The target is a bacterial protein of the GFA family, and the sequence used here may be a single domain of it.

Target sequence: MRVSICHCLACQQRTGSAFGVQARFARERVTFFGTGTEFVRVGDSGGRATFRFCPTCGSTVYWEAEGIPGFVTVAVGAFADPGFMAPKVSVYEERRHAWAISPDLDIERWD

The binder is a 93-residue minibinder with this starting sequence: LKFLAFKIVDEDGNVLAAAVGAVELPDGEIIRVNSKGVEILDLKDGSVVFLFVPDDDDEDSPLPVFIFKGDKLTVEKYKKKDKEKVKKELKKR

A model of the two together, with the target as the first chain:
Amino acid sequence: MRVSICHCLACQQRTGSAFGVQARFARERVTFFGTGTEFVRVGDSGGRATFRFCPTCGSTVYWEAEGIPGFVTVAVGAFADPGFMAPKVSVYEERRHAWAISPDLDIERWD
Amino acid sequence: LKFLAFKIVDEDGNVLAAAVGAVELPDGEIIRVNSKGVEILDLKDGSVVFLFVPDDDDEDSPLPVFIFKGDKLTVEKYKKKDKEKVKKELKKR
Repeated sequence: MRVSICHCLACQQRTGSAFGVQARFARERVTFFGTGTEFVRVGDSGGRATFRFCPTCGSTVYWEAEGIPGFVTVAVGAFADPGFMAPKVSVYEERRHAWAISPDLDIERWD
Repeated sequence: LKFLAFKIVDEDGNVLAAAVGAVELPDGEIIRVNSKGVEILDLKDGSVVFLFVPDDDDEDSPLPVFIFKGDKLTVEKYKKKDKEKVKKELKKR
């Protein structure tokens, strides 16, 4: 299981927060039940990401991106579990709010 | 109300379950669900059952049970103290 922090502006806008935190799973390992509200985001490269939100509460639940075929990405917040596994990597650090995440956090960092 | 739930089997065989949202029960009660305390059963008829076990000390707390069969969701409500009895009866279906 791979958990990441993403500081990109699209994740900031989608979450209404300083960054997104998500876990990636092979699609065959995940079964979804029920129907969410769909939103398709087209990135700067033209790649599509299809997001599913809870229609009752508005929470991001999961998405699938053309750039990472065969994988499903789940918002860590959808687990509603403060004991969930800590992120191992932080990406788009050049977009990070200066106060976001502890500078002492033992995490692999990328721009 | 629509409802999103998911089941994940990680590389080590551990089952993670999550549910986001709220569901209106037949009696009009609205239950908000979360992933903590959720238990999953796969029934012989292909149904997948989510039991949302409350994290409290009250044996009479509601135990919402969501049963997915194909595109159909059935919601049943029990008491937390009856959880094991309910699981045993569900497995007979």

The site combines an exposed strand edge, around target Thr31 and Phe33, with a largely hydrophobic surface that includes target Phe25, Val61, Ala78 and Phe79. The binder's first strand pairs with that edge through backbone hydrogen bonds, while its N-terminal loop lies near the target loop carrying Cys54, Pro55 and Thr56. All structures and binding effects described here are computed and would need experiments to confirm them.

Each mutant is compared with the current lead, initially the starting design. Mutations always refer to the binder.

## A22H

A22H is predicted to weaken binding. The original loop alanine only grazes target Thr56, whereas histidine rests against both Thr56 and Cys57. Binder Val20 loses its contact with target Cys54, however, so the bulkier ring may gain its contacts at a neighbor's expense.

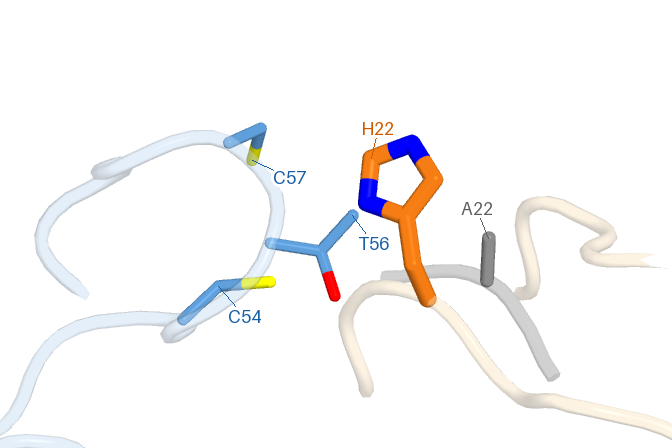
A22H near target Cys54, Thr56 and Cys57, with the old side chain gray, the new one orange and target residues blue. Throughout, dashed lines are the polar contacts of just the one model drawn; a bond that most other predictions lack is treated as absent in the text.

## F50R

Weaker binding is also predicted for F50R. Binder Phe50, in the sixth strand, lies against target Phe33. The mutant cannot be placed reliably, so its contacts are unknown, but a flexible, charged side chain is plausibly a poor substitute in an aromatic pairing.

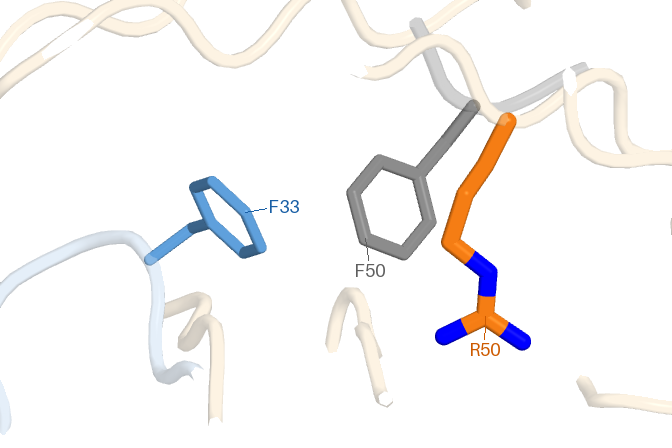
F50R beside target Phe33, with the mutant laid onto the earlier design's pose.

## L16M

L16M leaves predicted binding about the same. In the second strand, methionine keeps the leucine's contact with target Phe79 and extends to target Met1 and Phe84. Either hydrophobic side chain seems adequate, and the longer reach earns no place in the lead.

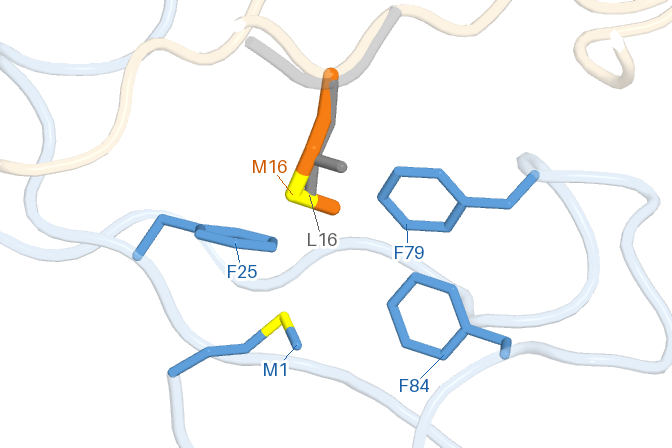
L16M with target Met1, Phe25, Phe79 and Phe84.

## L4D

The mutation L4D is predicted to weaken binding. Leu4, in the binder's N-terminal loop, nestles against target Thr35, Gly36 and Val61. The aspartate mutant has no dependable modelled arrangement, though the cost of shielding a carboxylate from water is a likely explanation.

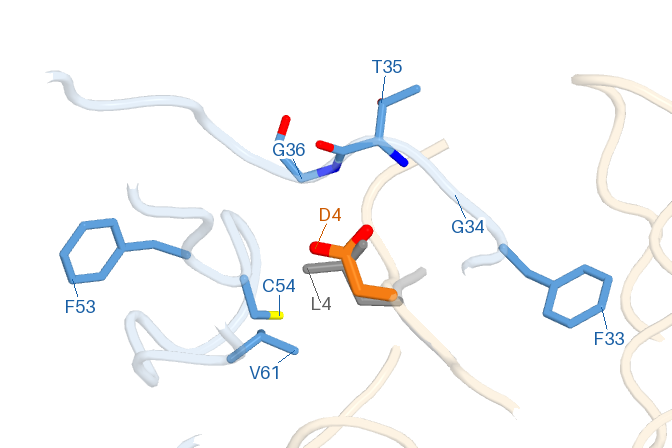
L4D among target residues including Thr35, Gly36 and Val61.

## I8A

With I8A, predicted binding hardly changes. The first-strand isoleucine touches target Phe25, Val30 and Phe79, while alanine retains only Phe25. Binder Phe6 picks up target Phe25 and Val30 while leaving Val61, and binder Ala5 meets target Phe33. This repacking may offset the smaller side chain and the loss of binder Ser35's hydrogen bond to the target Phe79 backbone. The lead keeps Ile8.

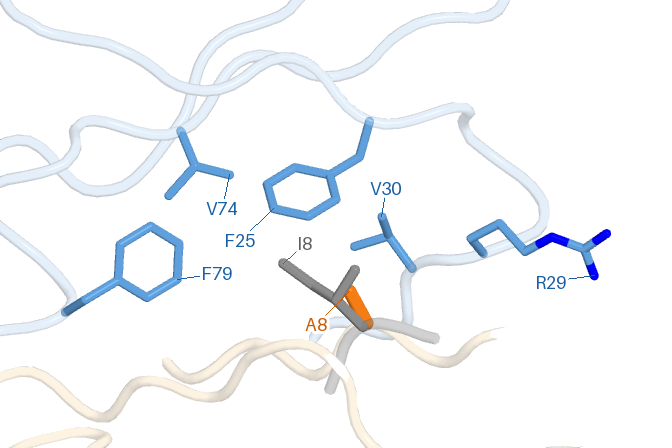
I8A with target Phe25, Arg29, Val30, Val74 and Phe79.

## V48L

V48L is expected to weaken binding. Binder Val48 sits in the sixth strand against target Phe33, and the mutant's position on the target is uncertain. Both side chains are hydrophobic, so the difference may lie in shape, with leucine fitting this space less well.

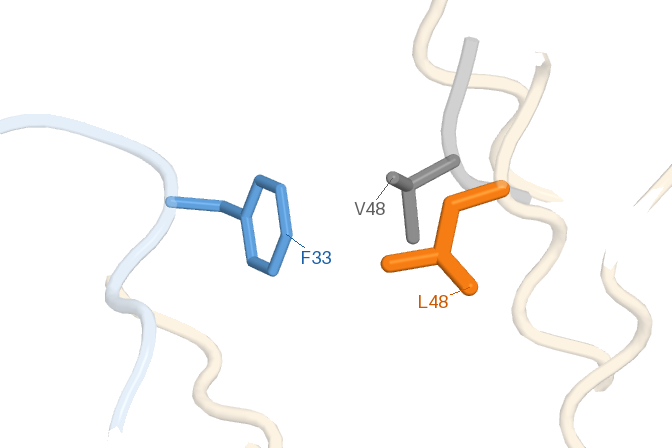
V48L beside target Phe33.

## K2Q

Binding is predicted to be essentially unchanged by K2Q. Glutamine preserves this loop position's contact with target Pro55, but the hydrogen bond from the lysine's backbone to target Thr56 disappears. Neither that bond nor the positive charge appears essential, and Lys2 stays.

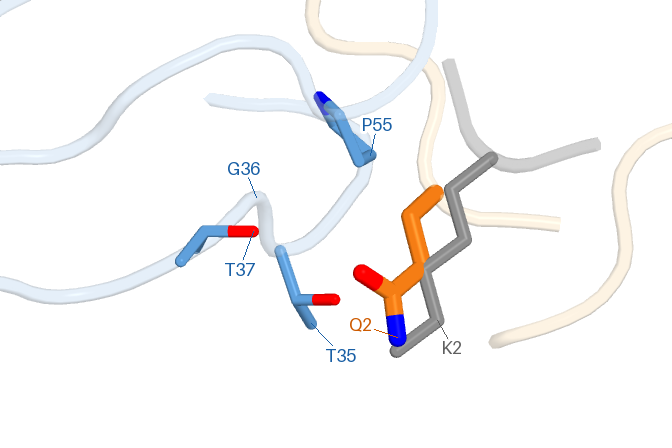
K2Q near target Thr35, Gly36, Thr37 and Pro55.

## L4F

L4F makes little difference to predicted binding. Phenylalanine keeps the leucine's contacts with target Thr35, Gly36 and Val61, and adds Arg52, Phe53, Cys54 and Tyr62. Taken with L4D, this suggests that hydrophobic character matters more here than the area covered. Leucine remains in the lead.

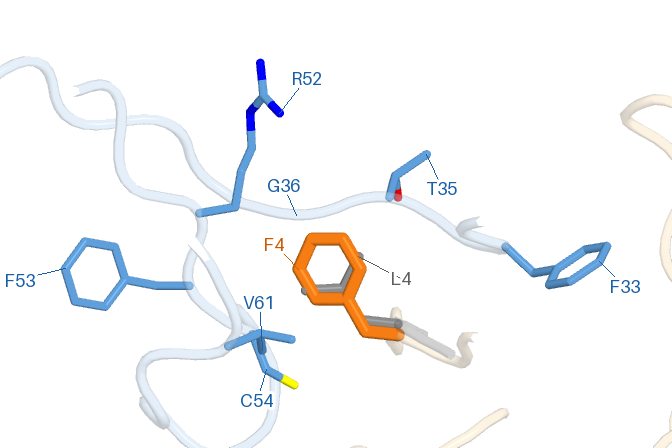
L4F among target residues including Thr35, Gly36, Arg52, Phe53, Cys54 and Val61.

## S35W

Predicted binding holds roughly steady with S35W. The loop serine touches target Phe79 and hydrogen-bonds to its backbone, whereas tryptophan finds no consistent partner. Elsewhere, binder Glu11 gains a hydrogen bond to the target Met1 backbone, and binder Asp10 loses its backbone bond to target Arg29. The serine seems dispensable, but replacing it offers no advantage.

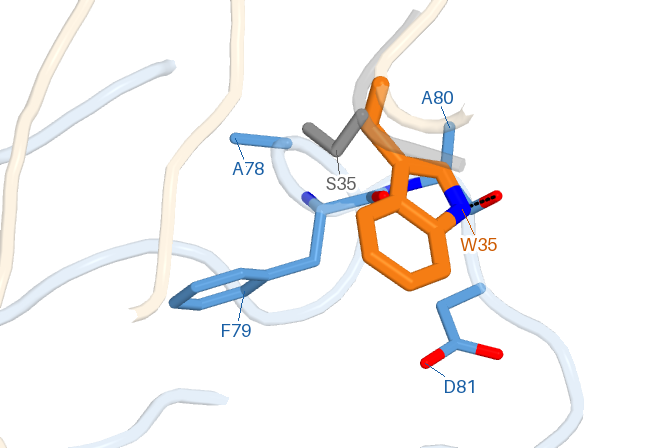
S35W near target Ala78, Phe79, Ala80 and Asp81.

## K36W

K36W has no clear effect on predicted binding. The loop lysine only brushes target Phe79, and tryptophan settles against target Pro82. Aromatic rings often stack well on proline, but this contact may be too peripheral to matter. The mutation is not adopted.

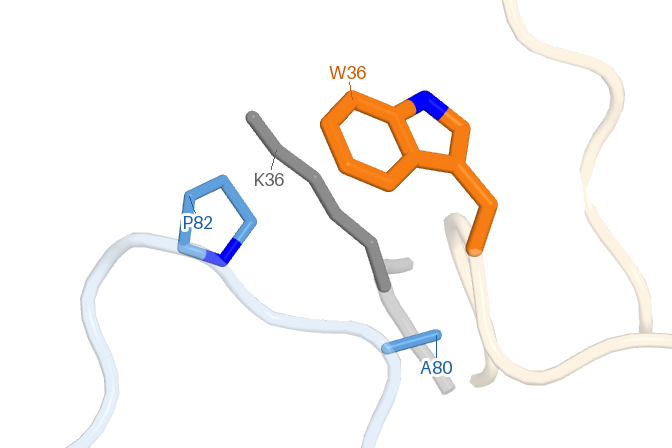
K36W near target Ala80 and Pro82.

## K7D

K7D is predicted to weaken binding. Binder Lys7 belongs to the first strand and pairs with target Thr31, backbone to backbone. No trustworthy binding geometry emerges for the mutant. Aspartate reverses the charge and is a poor strand former, either of which could unsettle the pairing.

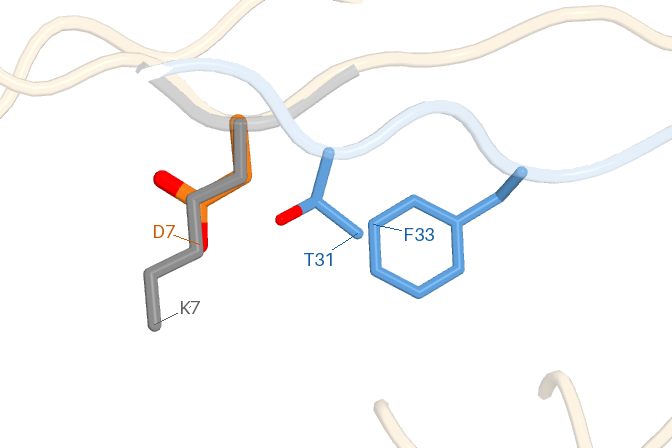
K7D beside target Thr31 and Phe33.

## V48Y

V48Y is predicted to strengthen binding. Like the valine it replaces, tyrosine contacts target Phe33, so the gain presumably comes from the quality of that contact. A flat aromatic ring may complement the phenylalanine better than valine or leucine does. This mutant becomes the current lead.

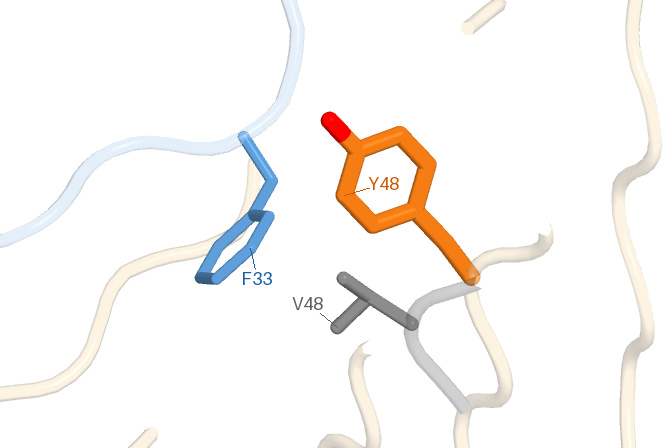
V48Y beside target Phe33, with the old binder laid onto the new pose.

## K7W

For K7W, the prediction is much weaker binding. The lysine's backbone pairs with target Thr31, but where the mutant sits is unclear. Tryptophan is comfortable in strands, so strand preference cannot account for both this result and K7D. Both remove a long, flexible, positive side chain, which may matter for reasons the contacts do not reveal.

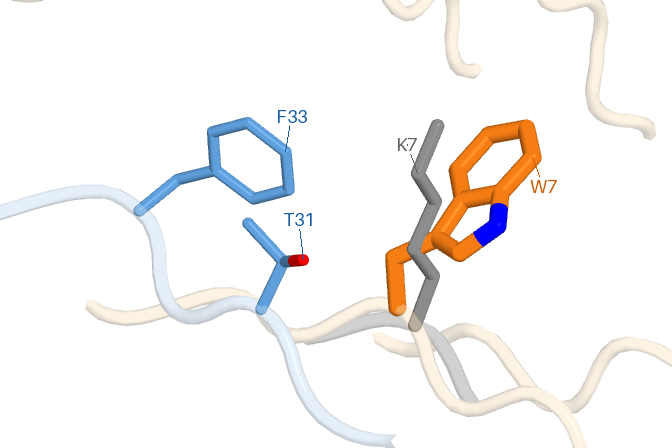
K7W beside target Thr31 and Phe33.

## G21E

G21E is predicted to strengthen binding substantially. The loop glycine makes only glancing contact with target Cys54 and Cys57, while glutamate lies against Cys54, Val61 and Ala78. No salt bridge is seen, so its methylene groups may be filling space that glycine leaves empty.

The surrounding interface also shifts. Binder Leu4 gains target Tyr62, binder Val9 comes against target Arg29, and binder Ala17 takes over from Leu16 at target Phe79. Binder Val20 leaves target Val61, and binder Lys2 loses its backbone bond to target Thr56. The mutation joins V48Y in the current lead.

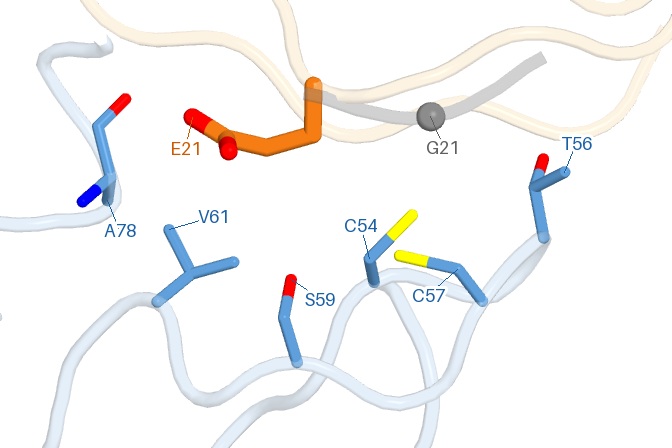
G21E among target Cys54, Thr56, Cys57, Ser59, Val61 and Ala78.

## K2S

K2S leaves predicted binding much as it was. Serine touches target Pro55 just as lysine does. Together with K2Q, this suggests that the position accepts polar side chains of different lengths. The lead is unchanged.

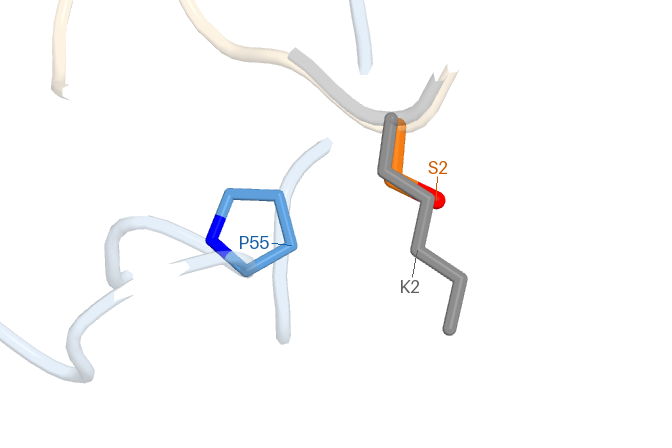
K2S beside target Pro55.

## L4D with Tyr48 and Glu21

In the current lead, L4D is predicted to weaken binding sharply. Binder Leu4 now contacts target Arg52 and Tyr62 as well as Thr35, Gly36 and Val61. The mutant again cannot be positioned with certainty, and the nearby arginine does not appear to make up for putting a charge in place of hydrophobic packing.

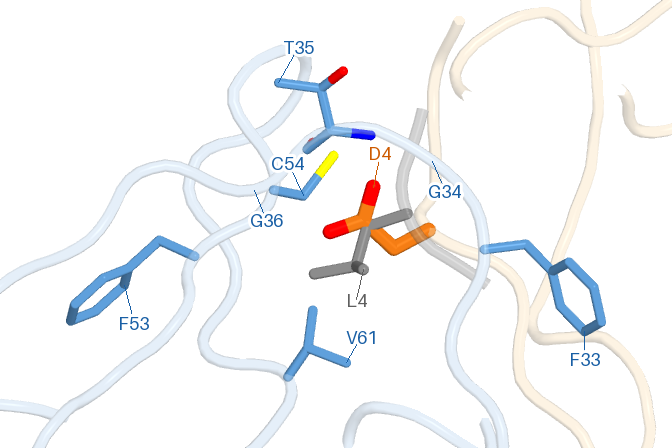
L4D among target residues including Thr35, Gly36, Phe53 and Val61.

## F6V

F6V is expected to weaken binding. From the first strand, binder Phe6 reaches target Phe32, Val61, Val74, Ala78 and Phe79. Valine keeps Phe32 and Val61 and adds Val30 and Tyr62, but loses the rest, and binder Glu21 loses target Val61. New contacts from binder Leu4, Lys7 and Ala19, to target Phe53, Thr31 and Ala78 respectively, do not compensate. Valine is probably too small to fill this hydrophobic hollow.

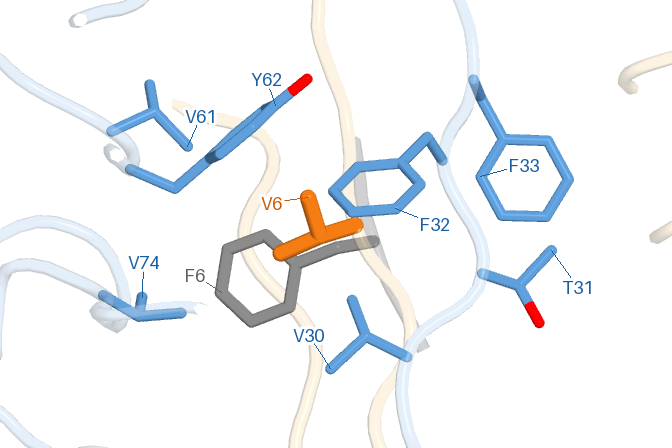
F6V among target Val30, Thr31, Phe32, Phe33, Val61, Tyr62 and Val74.

## The resulting design

The best design overall carries G21E/V48Y. It has a confidently modelled interface and is predicted to bind much more strongly than the starting design.

Final sequence: LKFLAFKIVDEDGNVLAAAVEAVELPDGEIIRVNSKGVEILDLKDGSYVFLFVPDDDDEDSPLPVFIFKGDKLTVEKYKKKDKEKVKKELKKR

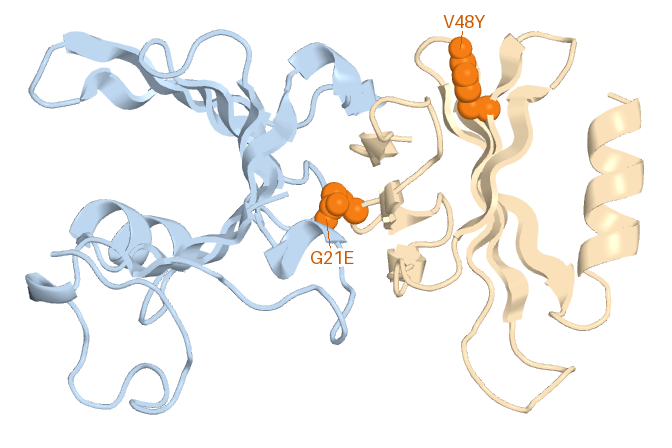
The final complex, with the target pale blue, the binder pale orange and the side chains that differ from the start shown as orange spheres.

## What this target wants

The predictions favor a binder that pairs with the target's strand edge and covers the hydrophobic surfaces beside it. Binder Ala5, Lys7 and Val9 make the backbone bonds to target Phe33, Thr31 and Arg29. Lysine is preferred to aspartate or tryptophan at position 7.

Binder position 4 favors a hydrophobic side chain, either leucine or phenylalanine, and position 6 a large one such as phenylalanine. Glutamate at position 21 outperforms glycine, apparently by reaching target Cys54, Val61 and Ala78. Target Phe33 is best served by aromatic residues, with binder Tyr48 and Phe50 alongside the untested Phe68.

The predictions argue against aspartate at binder position 4, valine at 6, histidine at 22, leucine at 48 and arginine at 50. Positions 2, 8, 16, 35 and 36 tolerate the substitutions tried, and extra contacts alone do not ensure stronger predicted binding.